Student: The target is a bacterial DUF971 domain-containing protein: MDPKQIDTDDQGRLRISWKDGQTTHYTPRQLRLACPCAQCVEEWTGAKLLDPDTVPENILLLETELVGRYALNFKWSDFHSTGIFSFDMLRRMAGLEP

The starting nanobody, numbered sequentially along its chain, is: QVQLVETGGGLVQAGGSLRLSCVASGGSVIIKAMGWFRQAPGKERDFVAGIVIRSGSTYYQDSVKGRFTISRDNAKNTVYLQMNSLKPEDTAVYYCKALVRRYGRGDKAYFVWGRGTLVTVSS

Structure prediction before any mutation:
């Protein structure tokens, strides 16, 4: 399912309006803790490498960028930027079908 | 092309203070965030402190909280790191890092590193 619009709400959350009419919201901390990159998740086991205690409670989402036509990349205020969040992943995080 | 230049490193006795500066120059850019990392011999670069330019929010590694203060001068595109109560374990090369965006349609934000400044804290 493709997004129709991607923006940030007045609370600093990522907001996605989907073409099926659904709207989802994600806090910066929710996204940061879920980062799927090789620095945050061990590739072979799927074990979390990221220590949640190293992620500030006040973490901010500084930049959102499209990756191809299928995903987003984020830059956070802790200077992390290596995660690729597919739209399928973002829908599953919100309890929606891909 | 944006360049970051660090100054203020040097040798200081334990318990002393130093103030690092990082000046951003070059290019027509918006600076979104600036921060400091450090690399001790044989170690990876570790985050020390950061500041988000628009909001002014500051972030610190736990081991430096209460001792180090990050600040900025908007007019000079400069970020400072005031380091107080220095310890031998603070000895490292300190690097400035910035998240910048060039003016222009479609430009993406990217990171820039400085060349580093050496801080040595003797016992």
């Amino acid at each position: 399912m493709d997004p129709k619009q991607i923006d940030t709400d007045d609370q600093g959350r990522l907001r996605i309006s989907w073409k099926d009419g659904q709207t989802t919201h994600y806090t910066p901390r929710q996204l940061r803790l879920a980062c799927p990159c090789a620095q945050c998740v061990e590739e072979w086991t799927g074990a979390k490498l990221l220590d949640p205690d190293t992620v500030p409670e006040n973490i901010l989402l500084l930049e959102t960028e499209l990756v191809g036509r299928y995903a987003l990349n984020f830059k956070w205020s802790d200077f992390h930027s290596t995660g690729i969040f597919s739209f399928d992943m973002l829908r599953r995080m919100a309890g929606l079908e891909p | 092309q944006v360049q970051l230049v660090e100054t203020g490193g040097g040798l200081v006795q334990a318990g002393g203070s130093l103030r690092l500066s990082c000046v951003a120059s070059g290019g027509s850019v918006i600076i979104k965030a600036m921060g400091w990392f450090r690399q001790a011999p044989g170690k990876e670069r570790d985050f020390v402190a950061g500041i988000v330019i628009r909001s002014g929010s500051t972030y610190y590694q736990d081991s430096v909280k209460g001792r180090f203060t990050i600040s900025r001068d908007n007019a000079k595109n400069t970020v400072y790191l005031q380091m107080n109560s220095l310890k031998p374990e603070d000895t490292a090369v300190y690097y400035c890092k910035a998240l910048v965006r060039r003016y222009g349609r479609g430009d993406k934000a990217y990171f820039v590193w400085g060349r580093g400044t050496l801080v040595t804290v003797s016992s």

Tutor: All structures and outcomes here come from computation rather than experimental measurement.

Student: Does S57I improve binding, or is it a liability?

Tutor: It's predicted to improve binding greatly, and this design becomes the reference, the best so far and the base for further edits. Ser57 in CDR2 has no stable contact, while isoleucine grazes the target's Asn58 and Leu60. A nonpolar side chain may suit that leucine, though such light contact hardly explains so large a gain.

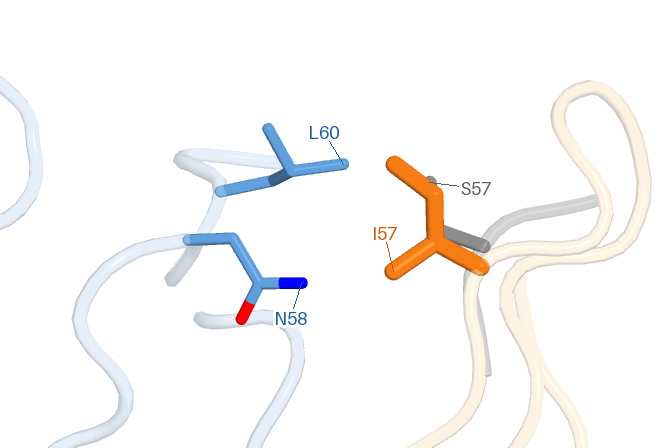
S57I near target Asn58 and Leu60, with the old side chain gray, the new one orange and target residues blue. Here and below, any dashes link polar atoms that lie close in one sampled model; the description keeps to bonds found in a majority of the models.

Student: Would L99G, R101N and K108R hurt how this binder sticks to the target?

Tutor: Yes, they're predicted to hurt badly. In the reference's CDR3, Leu99 rests against target Leu62 and Lys75, Arg101 forms a salt bridge with Glu63, and Lys108 lies against Glu65. The edited binder can't be placed reliably. Lost packing and charge pairing are plausible causes, but no edit is isolated.

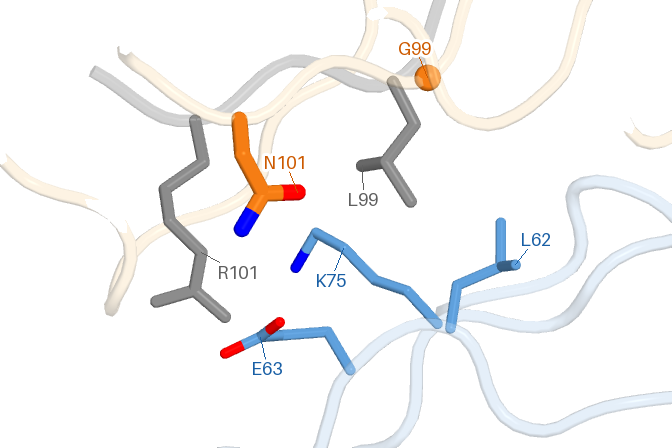
L99G and R101N with target Leu62, Glu63 and Lys75.

Student: Predict the consequence of K32N, A33F and F111M for target engagement.

Tutor: Probably far weaker engagement, with no dependable binding arrangement. In the reference, CDR1's Lys32 pairs with target Glu63 and its Ala33 meets target Phe79, while CDR3's Phe111 contacts target Lys75, Phe79 and Ser81. Crowding or disturbed packing around Phe79 could be responsible.

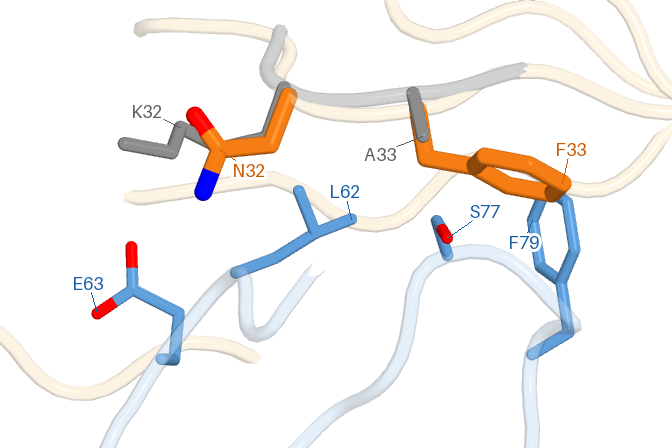
A33F and K32N laid onto the reference pose, with target Leu62, Glu63, Ser77 and Phe79.

Student: Is Y59L an improvement or a liability?

Tutor: It's a predicted liability. Tyr59 in CDR2 sits against target Pro56, Asn58 and Ser77, hydrogen bonding to Ser77 and the Asn58 backbone. Leucine contacts Pro56, Ser77 and Asp78, but its side chain can't form those bonds. Extra packing by the binder's Lys32, Phe47 and Ile57 apparently doesn't compensate.

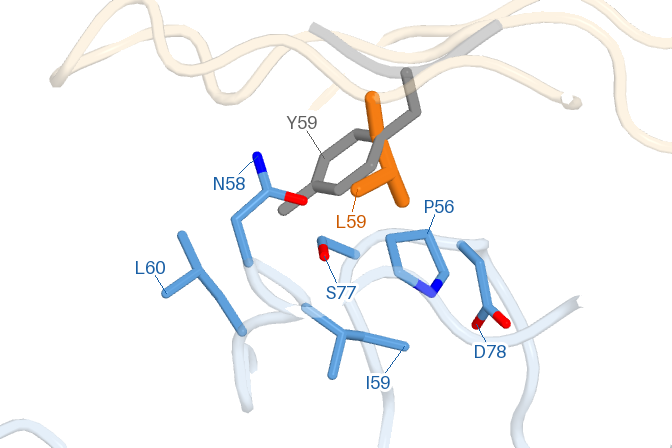
Y59L with target Pro56, Asn58, Ser77 and Asp78.

Student: Would Y110F hurt binding?

Tutor: No, likely no real effect, so the reference stays. Neither ring at this CDR3 position holds a contact with the target, which may be why the hydroxyl is dispensable.

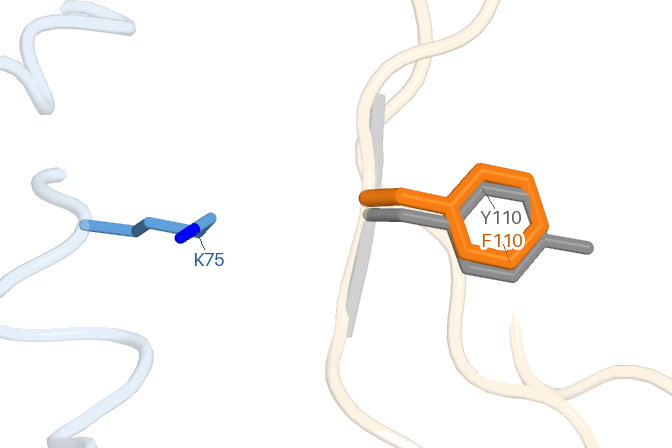
Y110F with target Lys75.

Student: What does K108R alone mean for engagement?

Tutor: Probably no change, so it isn't kept. Arginine retains lysine's packing against target Glu65 and adds a salt bridge, without evident benefit. This points to L99G, R101N or both as the trouble in the earlier combination.

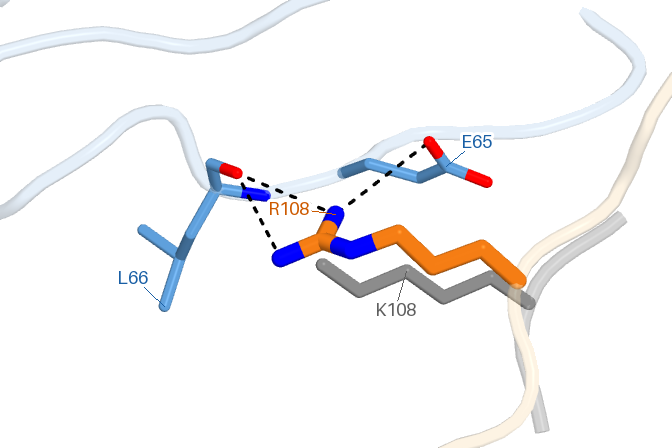
K108R with target Glu65 and Leu66.

Student: Do A33L and D107A improve binding, or are they a liability?

Tutor: They improve predicted binding, and both enter the reference. Ala33 reaches only target Phe79, whereas leucine also reaches Leu62 and Ser77. The binder's Lys32 gains packing against Glu63, while its Val52 loses contact with Leu62. CDR3 position 107 has no lasting contact either way. Better filling by leucine is a reasonable explanation, though the edits aren't separated.

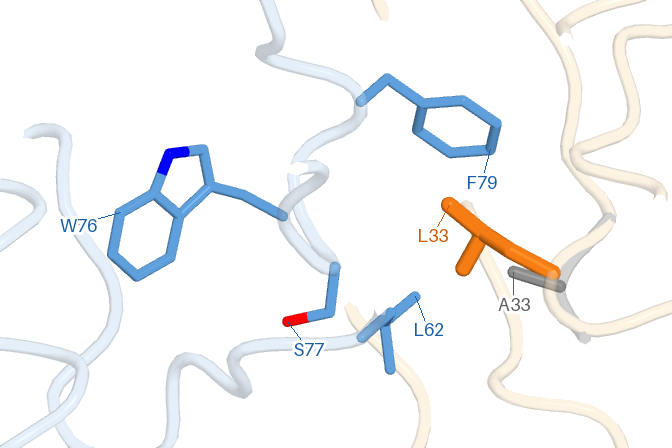
A33L with target Leu62, Trp76, Ser77 and Phe79.

Student: Would G104I hurt how the binder sticks?

Tutor: No, it's expected to help, actually, and it joins the reference. Neither glycine nor isoleucine at this CDR3 position consistently touches the target, so the contacts don't explain the gain.

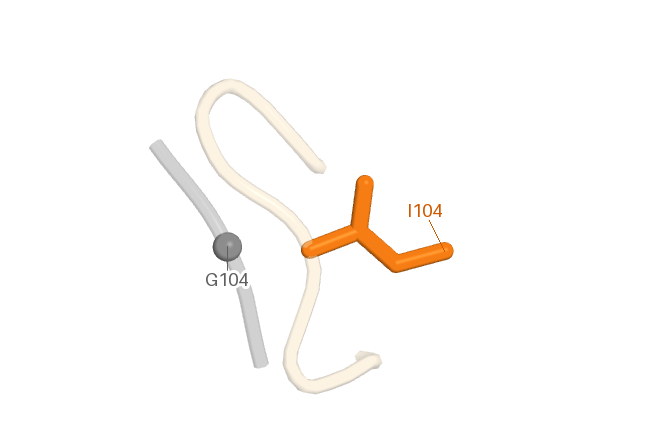
G104I, with no target residue close enough to draw.

Student: Predict the consequence of M34V, Y59T and A109K.

Tutor: Probably much weaker engagement, and the binder's placement becomes uncertain. In the reference, CDR1's Met34 brushes target Phe79, and CDR3's Ala109 nestles against Glu63 while its backbone hydrogen bonds to Glu65. Threonine may be too short to replace the binder's Tyr59, or lysine too large for position 109 despite the nearby acids.

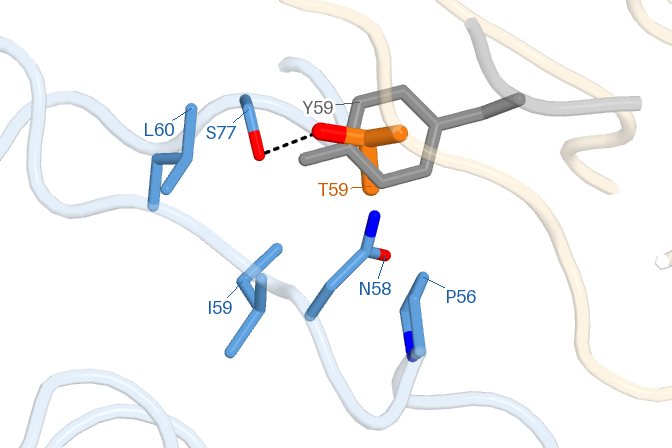
Y59T with target Pro56, Asn58 and Ser77.

Student: Does K32Q improve binding, or is it a liability?

Tutor: Neither; it's predicted to be neutral, and lysine stays. Lys32 packs against target Glu63, forms a salt bridge with it and hydrogen bonds to the Leu62 backbone. Glutamine keeps the packing and replaces those polar links with a hydrogen bond to Glu63, suggesting that the charge is optional.

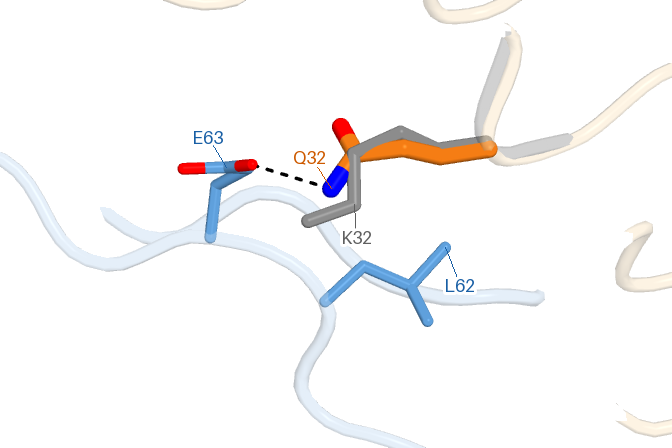
K32Q with target Leu62 and Glu63.

Student: Would G35N hurt binding?

Tutor: Yes, it's predicted to hurt severely. Gly35 in CDR1 only just meets target Phe79, and with asparagine no trustworthy complex emerges. There may be too little room for a polar side chain beside that ring.

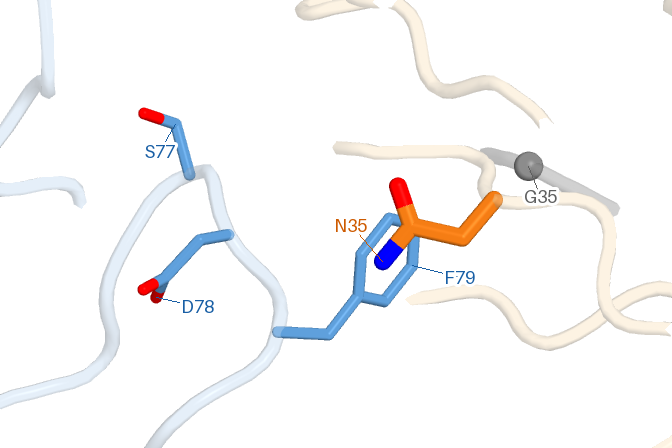
G35N laid onto the reference pose, with target Ser77, Asp78 and Phe79.

Student: What do you predict for V52L?

Tutor: Probably weaker engagement. Val52 in CDR2 leans on target Leu60, while leucine meets Leu62 instead. The binder's Phe111 gains contact with Lys75, but its Ala109 loses the backbone hydrogen bond to Glu65. The longer side chain seems to shift the fit, even though it remains hydrophobic.

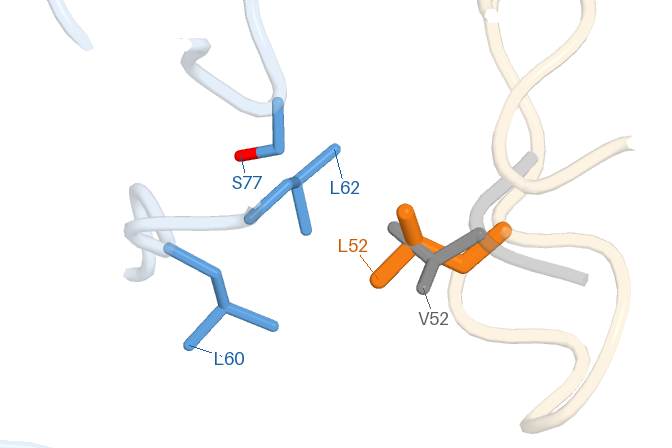
V52L with target Leu60, Leu62 and Ser77.

Student: Is K32W an improvement or a liability?

Tutor: It's a liability in the predictions. Like glutamine, tryptophan packs against and hydrogen bonds to target Glu63, giving up the salt bridge and the Leu62 backbone bond. Since glutamine is tolerated, the ring's bulk or shape is a likelier cause than those losses.

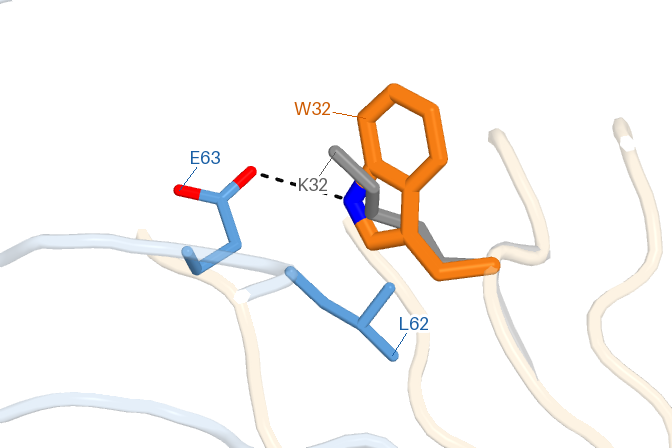
K32W with target Leu62 and Glu63.

Student: Would L33G hurt the binder's hold on the target?

Tutor: Yes, a large loss is predicted, with no clear docking position. Glycine removes the side chain that spans target Leu62, Ser77 and Phe79, presumably leaving a gap and perhaps loosening CDR1.

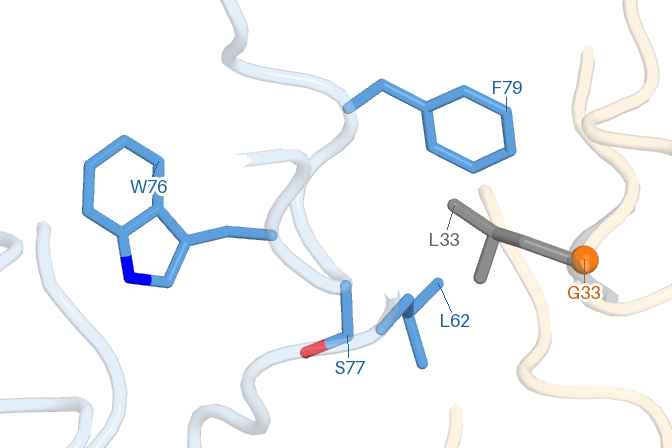
L33G with target Leu62, Trp76, Ser77 and Phe79.

Student: Predict the consequence of M34F, K97V and K108H.

Tutor: Probably far weaker engagement. Binder position 34 still skims target Phe79, and valine, like CDR3's Lys97, lies against that ring. His108 keeps the packing on target Glu65 and adds a hydrogen bond, while the binder's Lys32 loses its bond to the Leu62 backbone. These modest differences don't account for so large a drop.

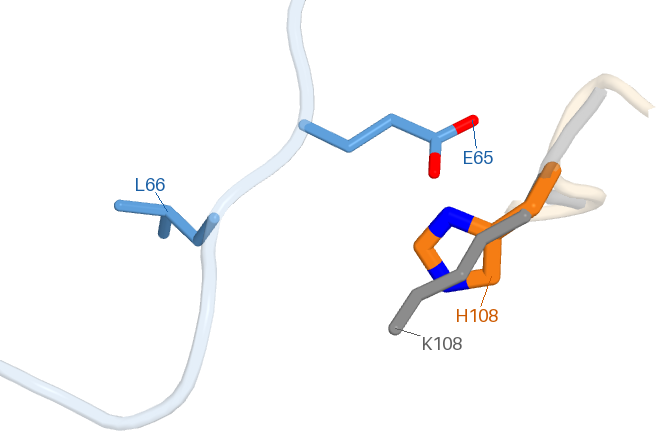
K108H with target Glu65 and Leu66.

Student: Do S28D, S55V and K108R improve binding, or are they a liability?

Tutor: They improve computed binding, and all are carried forward. CDR1 position 28 has no persistent contact before or after. In CDR2, Val55 lightly touches target Leu60, where serine had no steady partner. Arg108 keeps its packing on target Glu65, adding a salt bridge there and a hydrogen bond to the Leu66 backbone. K108R alone is neutral in an earlier reference, so it can't simply take the credit.

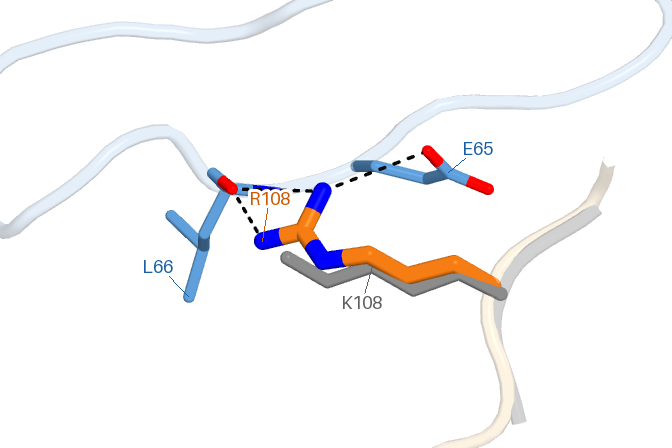
K108R with target Glu65 and Leu66.

Student: Would D28S, A107G and Y110F hurt binding?

Tutor: No, likely no real effect, and the reference stands. None of these positions stably engages the target in either design. Undoing S28D here without apparent cost suggests that the aspartate contributes little.

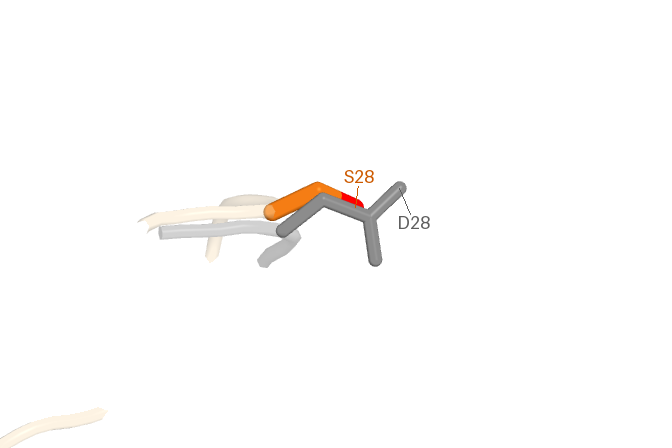
D28S, with no target residue close enough to draw.

Student: What should V55F, Y59V and L99D do to engagement?

Tutor: Probably weaken it greatly, leaving no reliable pose. Valine lacks the hydroxyl that Tyr59 offers the target, aspartate puts a charge where Leu99 meets target Leu62 and Lys75, and phenylalanine adds bulk near target Leu60. Any of these could contribute.

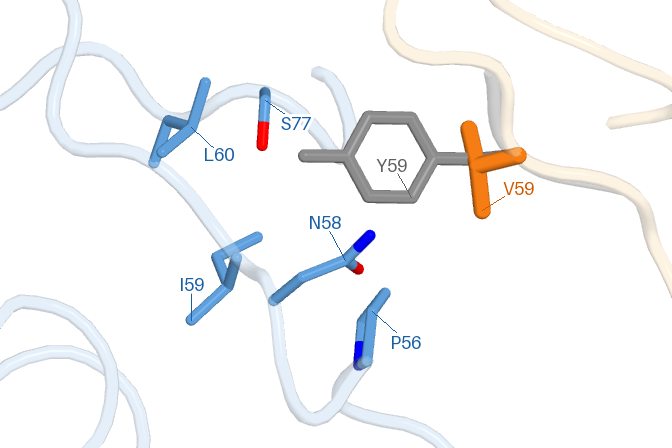
Y59V laid onto the reference pose, with target Pro56, Asn58 and Ser77.

Student: Are L33Y and K97Y an improvement or a liability?

Tutor: They're predicted to be a major liability, and the complex can't be modelled with confidence. The binder's Leu33 and Lys97 both press against target Phe79, so two tyrosines may overfill that space.

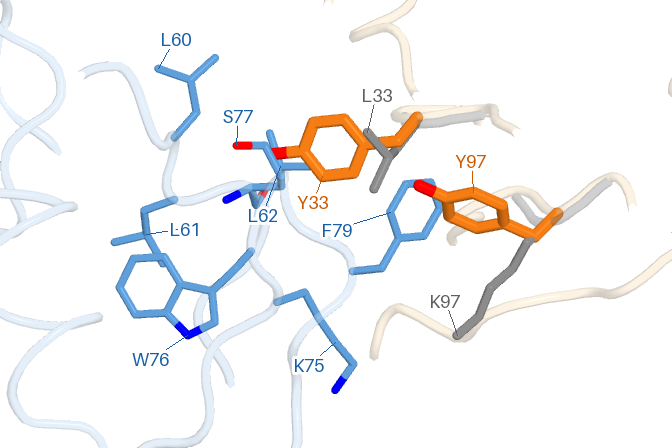
L33Y and K97Y laid onto the reference pose, with target residues including Leu62, Ser77 and Phe79.

Student: Which design is best overall?

Tutor: The one carrying S28D, A33L, S55V, S57I, G104I, D107A and K108R. It's predicted to bind far better than the start, with a confidently modelled interface: QVQLVETGGGLVQAGGSLRLSCVASGGDVIIKLMGWFRQAPGKERDFVAGIVIRVGITYYQDSVKGRFTISRDNAKNTVYLQMNSLKPEDTAVYYCKALVRRYIRGARAYFVWGRGTLVTVSS

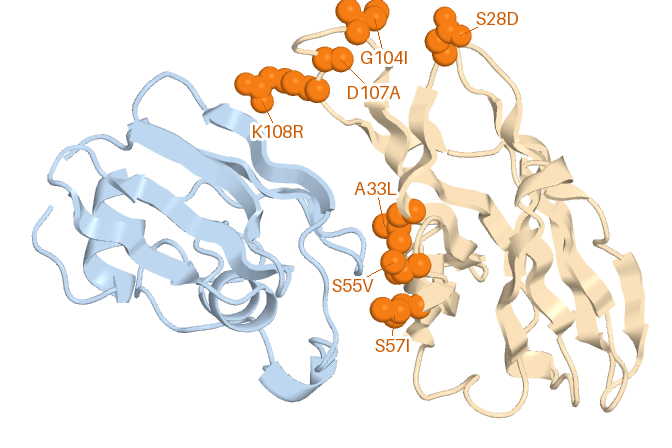
The final complex, with the target pale blue, the binder pale orange and side chains that differ from the start as orange spheres.

Student: What does this target want from a binder?

Tutor: The predictions favor a snug enclosure of target Phe79 by the binder's Leu33, Lys97, Phe111 and framework residues Phe37 and Phe47. A medium hydrophobic side chain seems to suit position 33, with glycine at 35. They also favor Tyr59 for hydrogen bonding to target Asn58 and Ser77, and Val52 and Ile57 beside target Leu60.

Along the target's strands, the favored design keeps Leu99 against Leu62 and Lys75. Its Lys32 and Arg101 pair with Glu63, its Arg108 pairs with Glu65, and its small Ala109 offers Glu65 a backbone hydrogen bond. Glutamine at 32 and lysine at 108 also appear acceptable.

The predictions argue against glycine at 33, asparagine at 35, tryptophan at 32 and leucine at 52 or 59. Aromatic rings at 33 and loss of Leu99 also look best avoided, though that evidence comes only from combined edits.